# Tuning a minibinder against a DUF2383 domain-containing protein

Target, a DUF2383 domain-containing protein from the Parcubacteria group: MSDFNREESDGASKKVGDKTPVSFEESKEIIEMERKYGSFEERYKKLAFKQRDPKGREALKIQATGLIHDIEEFEEQIGNLYAKIIGRSRDIDKQFNKAMEEGGFEDAEKKYGTASARDVDRSIKLLELQEKTAELKNQATSLFE

Starting binder, 72 residues: EEEDEGTPEGRRRRAVRRRLERQTAKLTTLIRFNKSRGLFEPGKASEEEIENFLDTAADLIAIIIELIALLQ

Co-folded model of the target and the binder:
Amino acid sequence: MSDFNREESDGASKKVGDKTPVSFEESKEIIEMERKYGSFEERYKKLAFKQRDPKGREALKIQATGLIHDIEEFEEQIGNLYAKIIGRSRDIDKQFNKAMEEGGFEDAEKKYGTASARDVDRSIKLLELQEKTAELKNQATSLFE
Amino acid sequence: EEEDEGTPEGRRRRAVRRRLERQTAKLTTLIRFNKSRGLFEPGKASEEEIENFLDTAADLIAIIIELIALLQ
């Protein structure tokens, strides 16, 4: 299947398989969210640079408030995808446990190990994105203080 | 040693280790994500996140028991 999702991701998708359409779409969605984070980071940098000039401080406050609001909407987007992936991970873990009871750890790992690892890896990427986003929000908030 | 993966017991041990690694990472992720979102404040954690945390902790206990048995 999709070597697209092999570890160390060569950054490139091999087009095999999107026998798991959900997996491909989620990878694409996370990449787009990482790009969106980058755009918020650029907006912050511009505001932080302008903060050095005391003229236009009221306009800076308005722009920073808008940035913070947009970041908070983005945090909700992250949380929604994270909840979906974590919920699916929980379902896969239940199936793993059932297979383990019926045929042992090796059998369960063969059946569910790849899907389980994929969801964990994606949740880690969303965790990292959430942590960076929360820090950026703190930085943008500090522009007024 | 090298042939652990060539034997049923070696393959079982590898599967147990891999699951341990995943569930440990998952538990860490659940804690950190909820901390980043203010989980430890009243009304912030979803019921699903709490249940997943508890299920993951229970899975880890079962894995540890299995590892102890493998050391026999």
């Amino acid at each position: 299947m999709s070597d697209f999702n092999r570890e160390e991701s060569d950054g490139a998708s091999k087009k095999v398989g999107d026998k798991t359409p959900v997996s491909f779409e989620e990878s694409k969605e996370i990449i787009e969210m990482e790009r969106k984070y980058g755009s918020f980071e650029e907006r912050y940098k511009k505001l932080a640079f302008k903060q050095r000039d005391p003229k236009g401080r009221e306009a800076l406050k308005i722009q920073a408030t808008g940035l913070i609001h947009d970041i908070e909407e983005f945090e909700e987007q992250i949380g929604n995808l994270y909840a979906k992936i974590i919920g699916r991970s929980r379902d896969i873990d239940k199936q793993f446990n059932k297979a383990m009871e019926e045929g042992g750890f090796e059998d369960a790992e063969k059946k569910y190990g790849t899907a389980s690892a994929r969801d964990v890896d994606r949740s880690i990427k969303l965790l990292e994105l959430q942590e960076k986003t929360a820090e950026l929000k703190n930085q943008a908030t500090s522009l007024f203080e | 040693e090298e042939e652990d993966e060539g034997t049923p017991e070696g393959r079982r041990r590898r599967a147990v280790r891999r699951r341990l690694e995943r569930q440990t990472a998952k538990l860490t992720t659940l804690i950190r994500f909820n901390k980043s979102r203010g989980l430890f404040e009243p009304g912030k954690a979803s019921e699903e996140e709490i249940e997943n945390f508890l299920d993951t902790a229970a899975d880890l206990i079962a894995i540890i028991i299995e590892l102890i048995a493998l050391l026999q």

The site lies across the target's helices. At one end, target I78, Y82, I124 and L127 form a hydrophobic patch edged by Q130 and E131. The middle mixes nonpolar I86 and V120 with polar S89, R90, D93 and S123, and the far end presents F96 and F105 beside acidic E106 and E109. The starting binder lays its first helix along this surface, with further contacts from its second.

All structures and outcomes here come from computation, not experiment. Each mutant is made from, and compared with, the best design so far, called the baseline.

## 1. K26Y+T29Y

With K26Y+T29Y, predicted binding suffers badly. In the middle of helix 1, binder K26 hydrogen-bonds to target S89 and forms a salt bridge with D93, while binder T29 rests against target Y82, S123 and L127.

The tyrosine at 26 finds new packing around target I86 and V120 but gives up the salt bridge. The one at 29 leaves target Y82 and lies on I124 and L127. The whole binder shifts, which suggests that the original arrangement cannot accommodate both rings. The starting design remains the baseline.

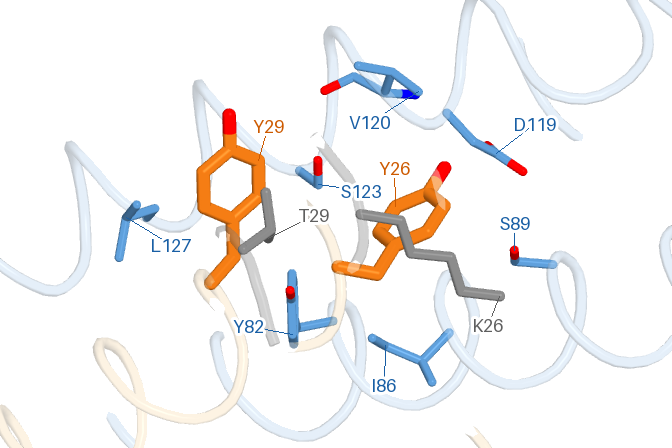
K26Y+T29Y, with old side chains in gray, new ones in orange, and target residues including Y82, S89, V120 and L127 in blue. Here and below, any dashes link polar atoms that lie close in one sampled model; the text goes by what most predictions agree on, which may be fewer bonds.

## 2. R32H+E49A

If R32H+E49A is tested, it is expected to come out about level with the baseline. Histidine at binder position 32 keeps arginine's packing against target L127 but loses the salt bridge to E131, so that charge pair looks dispensable. Binder position 49, on helix 2, makes no lasting contact as either residue.

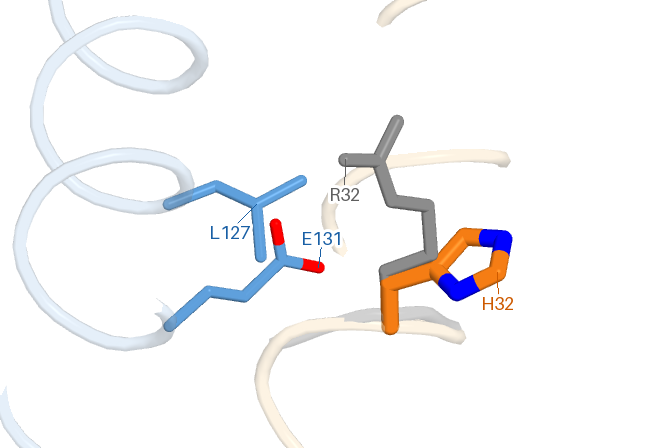
R32H beside target L127 and E131.

## 3. A15Y+V16I+F33R

The predicted affinity of A15Y+V16I+F33R trails the baseline's by a wide margin. In the baseline, binder A15 and V16 lie against target F105, and binder F33 sits among target I78, Y82, L127 and Q130.

The mutant cannot be placed reliably on the target, so there are no new contacts to read. Putting a charged arginine into a mostly hydrophobic patch is a plausible cause, though the bulky tyrosine at 15 could also contribute.

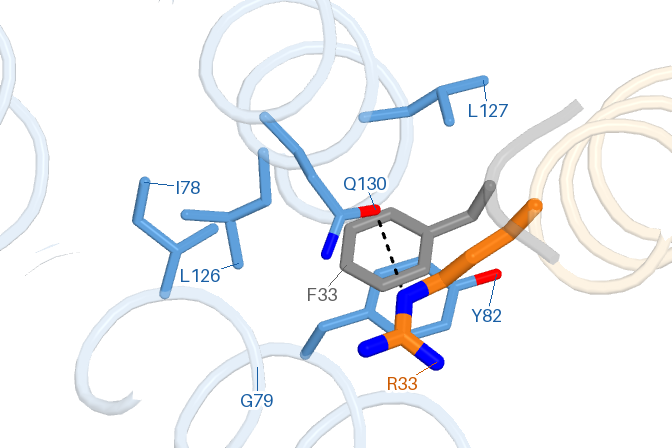
F33R with target I78, Y82, L127 and Q130.

## 4. A15Q+A25K

Next is A15Q+A25K, and modelled affinity is roughly maintained. Glutamine at binder position 15 trades alanine's contacts with target F105 and E109 for one with E106, which binder R11 stops packing against. Binder A25 only grazes target V120 and I124, whereas the longer lysine lies against I124. These changes may be minor or may cancel, and neither mutation is kept.

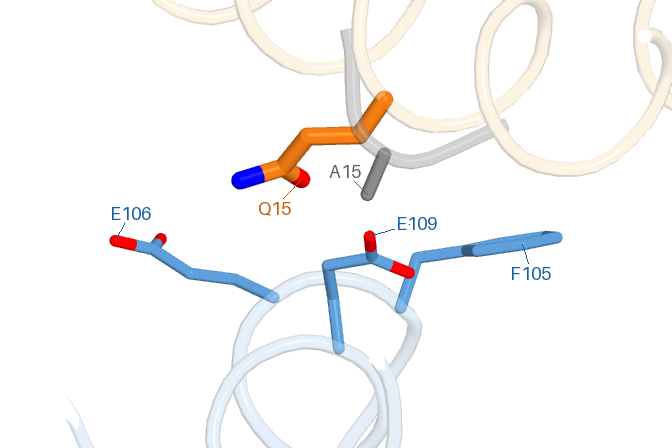
A15Q near target F105, E106 and E109.

## 5. R32H+F33M+S36N

For R32H+F33M+S36N, the prediction is that binding holds. Methionine at binder position 33 still reaches target Y82, L127 and Q130, though no longer I78. Asparagine at 36 preserves serine's hydrogen bond to target Q130 and adds packing there, while histidine at 32 again drops the bridge to target E131. In this company, a flexible hydrophobic side chain seems an adequate substitute for the ring.

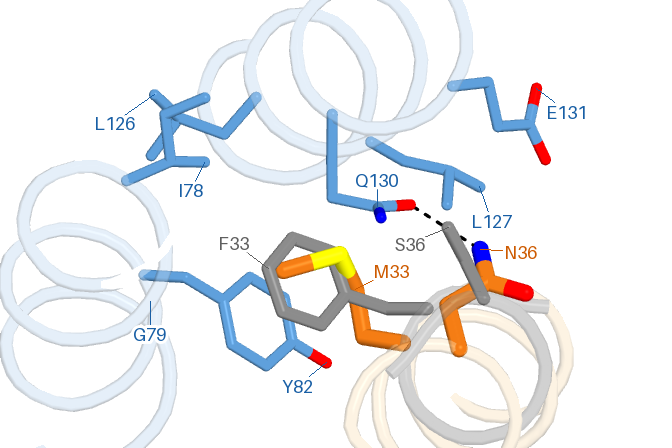
F33M+S36N among target I78, Y82, L127 and Q130.

## 6. A15L+V16I+T29V

The computed verdict on A15L+V16I+T29V is that it makes little difference. Binder L15 and I16 both stay on target F105, and the leucine also reaches E106. Valine at 29 keeps threonine's partners and adds target I124. Meanwhile, binder R11 and R18 lose their packing on target E106 and E109 respectively, which may offset the additions.

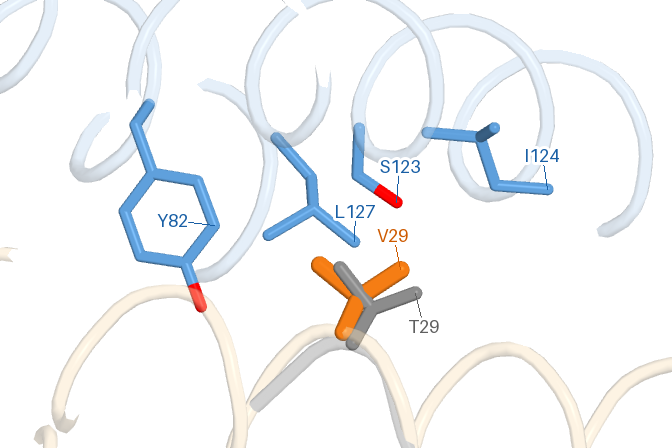
T29V with target Y82, S123, I124 and L127.

## 7. R11K+R37N

With R11K+R37N, predicted binding is essentially unaffected. Lysine at binder position 11 still touches target E106 but forms no salt bridge, and the short asparagine at 37 scarcely reaches target Q130, where arginine packed. These positions sit at opposite ends of the interface, where solvent exposure probably makes polar contacts worth little.

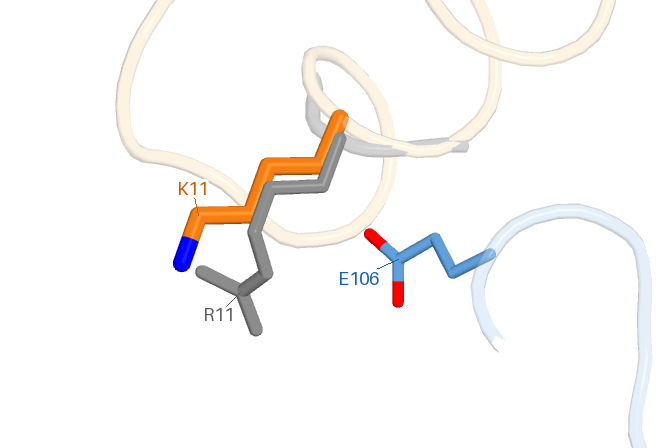
R11K beside target E106.

## 8. T29V+T56V

If T29V+T56V is tested, it is expected to come out ahead of the baseline. Each mutation replaces a hydroxyl with a methyl group at nearly constant size. Binder V29 keeps target Y82, S123 and L127 and adds I124, a sensible match for a largely nonpolar patch. Binder position 56, on helix 2, has no persistent contact before or after.

It is tempting to credit T29V, but it made the same contacts in mutant 6 without a net gain, and T56V could act in ways the contacts do not show. Both are carried forward as the new baseline.

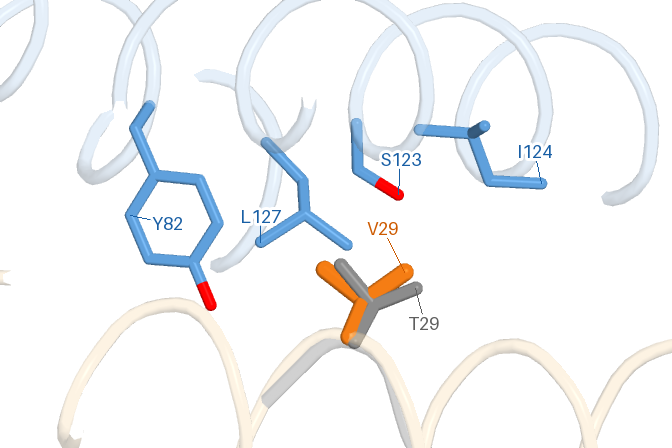
T29V against target Y82, S123, I124 and L127.

## 9. V16I+Q23K+D55S

The modelled affinity of V16I+Q23K+D55S falls short of the baseline's. Isoleucine at binder position 16 stays on target F105, and lysine at 23 turns a hydrogen bond with target D93 into a salt bridge. On helix 2, serine at 55 gives up aspartate's salt bridge to target R90. Binder L30 also comes off target I86.

Those losses may outweigh the new charge pair, but no mutation is isolated here, and none is kept.

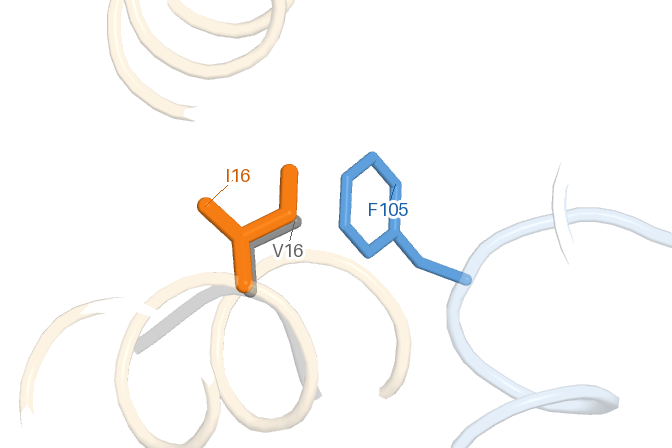
V16I next to target F105.

## 10. A15L+Q23K+K26Q

Next is A15L+Q23K+K26Q, and predicted affinity stays about the same. Binder K23 takes over the salt bridge to target D93 from position 26, where glutamine now hydrogen-bonds to target S89 and D93 and leans on V120. Leucine at 15 keeps target F105 and exchanges E109 for E106. The positive charge has effectively moved one helical turn while keeping its partner, which may explain the even result.

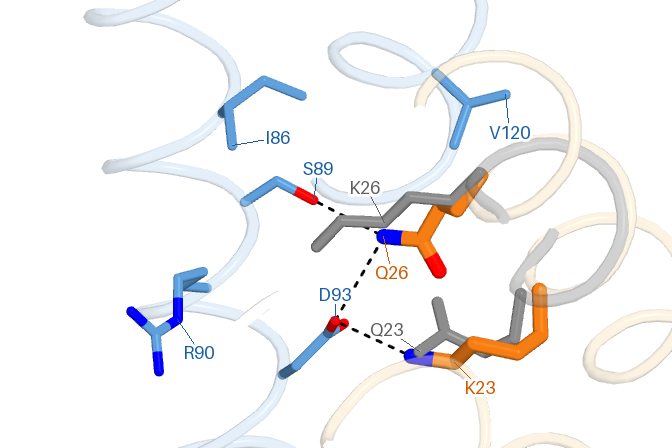
K26Q+Q23K facing target S89, D93 and V120.

## 11. R11K+R18K+E51S

For R11K+R18K+E51S, computed binding holds steady. Binder K11 again touches target E106 without a salt bridge, and binder K18 lies on target E109 as arginine did. Binder E51 only brushes target R90 in this baseline, and serine there gains a hydrogen bond to it. These peripheral exchanges leave the baseline in place.

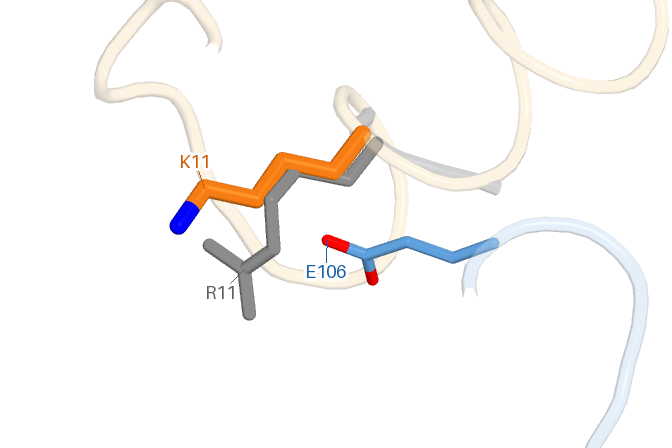
R11K with target E106.

## 12. A25K+K26Q+E66Q

The computed verdict on A25K+K26Q+E66Q is strongly beneficial. Lysine at binder position 25 rests on target V120, which alanine hardly reached. Glutamine at 26 gives up the bridge to target D93, keeps a hydrogen bond to S89, adds one to S123 and also meets V120. Glutamine at 66 loses glutamate's contact with target F105, but removes a negative charge near an acidic part of the target.

Elsewhere, binder R22 gains target V120, binder F33 gains target G79, and binder L30 moves from target I86 to Y82. Binder R19 leaves target F105, and binder D55 loses its bridge to target R90, so that bridge is evidently not essential.

A25K and K26Q each appeared in a neutral mutant, so the gain may come from their pairing around target V120, from E66Q, or from both. All three enter the new baseline.

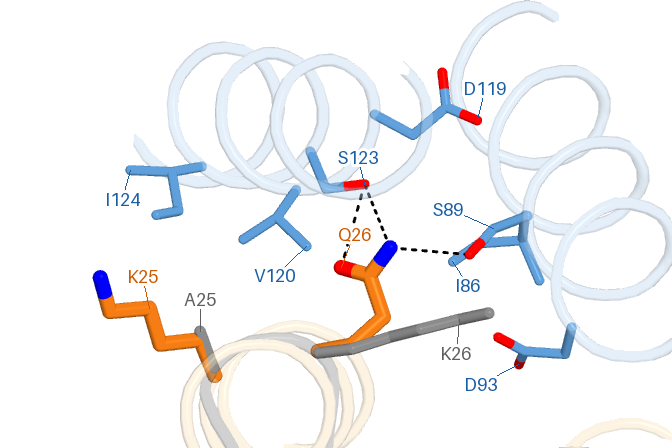
K26Q+A25K with target S89, D93, V120 and S123.

## 13. A15E+Q26R+R32P

With A15E+Q26R+R32P, predicted binding suffers severely. Glutamate at binder position 15 stays on target F105 but brings a negative charge close to E106. Arginine at 26 restores a bridge to target D93 at the cost of the hydrogen bonds to S89 and S123.

Proline at 32 still touches target L127 but loses E131, and nearby binder S36 loses its bond to target Q130. Since histidine was tolerated at 32, proline's tendency to distort helices is a likelier culprit than the missing salt bridge, perhaps together with repulsion at 15.

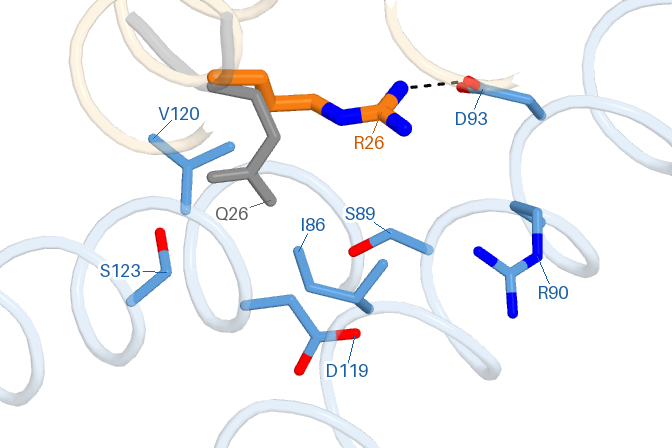
Q26R among target S89, D93, V120 and S123.

## 14. R12K+R19Y

If R12K+R19Y is tested, it is expected to finish roughly even with the baseline. Binder R19 forms a salt bridge with target D93, lies on F96 and hydrogen-bonds to N97. Tyrosine keeps the packing on target F96 and hydrogen-bonds to D93, so it seems to cover much of the same role without a charge. Lysine at 12 settles against target F105, which arginine only skimmed.

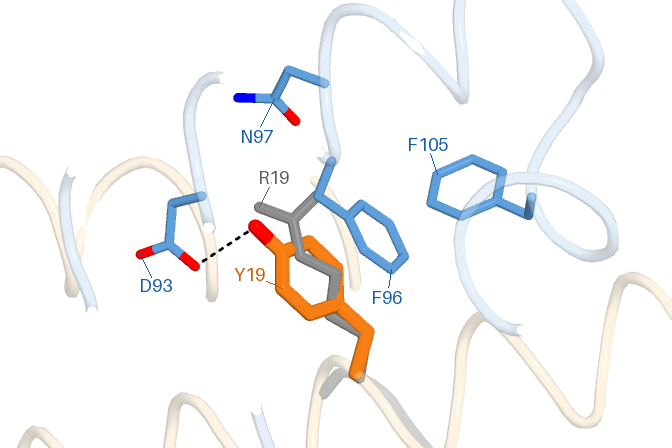
R19Y beside target D93, F96, N97 and F105.

## 15. F33M+S36R

The predicted affinity of F33M+S36R trails the baseline's. Binder F33 by now contacts target I78, G79, Y82, L126, L127 and Q130, whereas methionine reaches only L127, Q130 and E131. Arginine at 36 loses serine's hydrogen bond to target Q130, and the binder shifts.

Methionine was tolerated in mutant 5, where asparagine preserved that bond. The difference could therefore lie in S36R, or in the ring fitting this baseline more closely.

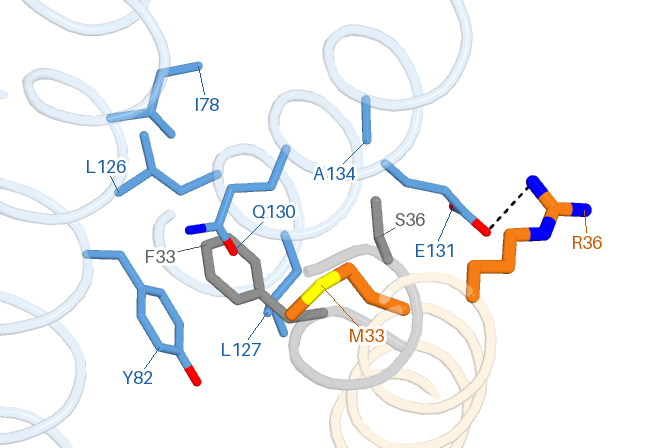
F33M+S36R with target I78, Y82, L127, Q130 and E131.

## 16. Q26L+R37N

Next is Q26L+R37N, and modelled affinity is about maintained. Leucine at binder position 26 keeps target V120 but cannot hydrogen-bond to S89 or S123. Asparagine at 37 gives up arginine's bonds to target Q130 and the E75 backbone. Contacts also reshuffle around target F105, E106 and E109. Unless that compensates, packing on target V120 may matter more at 26 than the hydrogen bonds do.

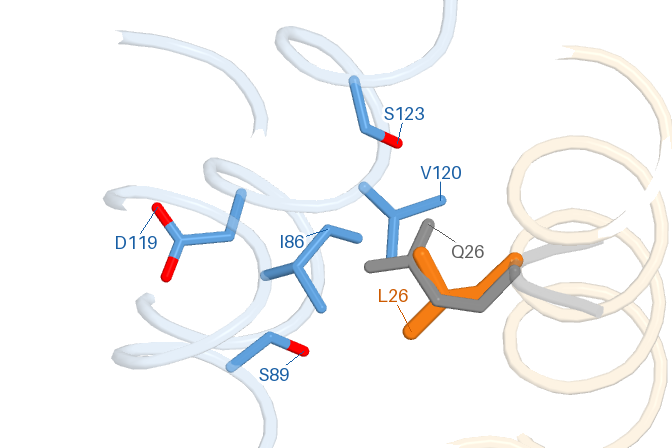
Q26L near target S89, V120 and S123.

## 17. P8E+R19Y+T28E

For P8E+R19Y+T28E, the prediction is that binding holds. Binder positions 8 and 28 make no sustained target contact before or after, which probably explains why glutamates are tolerated there. Tyrosine at 19 again lies on target F96 and replaces the salt bridge to D93 with a hydrogen bond. The baseline is unchanged.

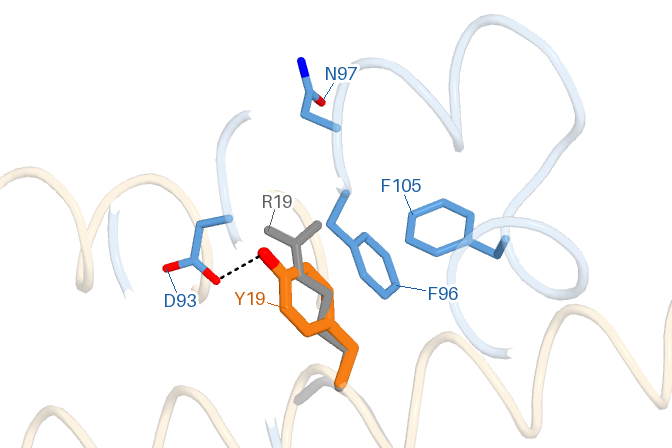
R19Y with target D93, F96, N97 and F105.

## What this target wants from a binder

The best design overall is mutant 12, which carries A25K+K26Q+T29V+T56V+E66Q relative to the start. It is predicted to bind far better than the starting design, with a confidently modelled interface.

Final sequence: EEEDEGTPEGRRRRAVRRRLERQTKQLTVLIRFNKSRGLFEPGKASEEEIENFLDVAADLIAIIIQLIALLQ

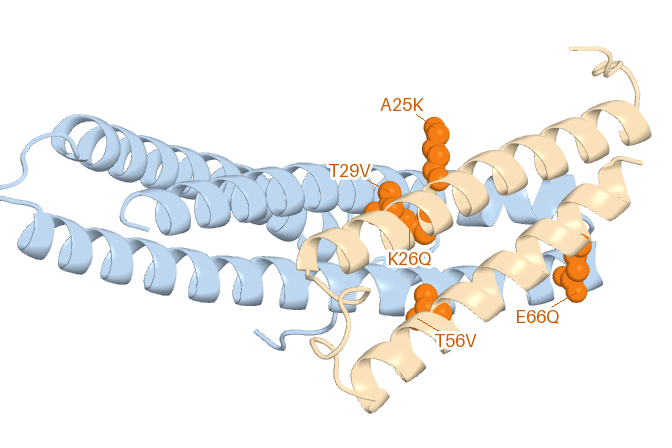
The final complex, with the target in pale blue, the binder in pale orange and the side chains that differ from the start as orange spheres.

The predictions favor a helix that covers the target's Y82 and L127 patch with hydrophobic side chains: compact valine at binder position 29, leucine at 30 and phenylalanine at 33. Beside them, serine or asparagine at 36 supplies a hydrogen bond to target Q130.

In the middle, the favored design reaches target V120 with binder R22, K25 and Q26, and leucine also serves at 26. Binder R22 additionally pairs with target E109, and arginine or tyrosine at 19 spans target D93 and F96. Binder A15, V16, L67 and L70 give target F105 nonpolar neighbors, while binder V56 ends up against target I86 and R90. The salt bridges from binder positions 11 and 32 appear optional.

The predictions disfavor paired tyrosines at binder positions 26 and 29. They also count against combinations containing arginine at 33 or 36, tyrosine or glutamate at 15, proline at 32, arginine at 26 or serine at 55. Each of these came with other mutations, so treat them as suspects rather than isolated causes.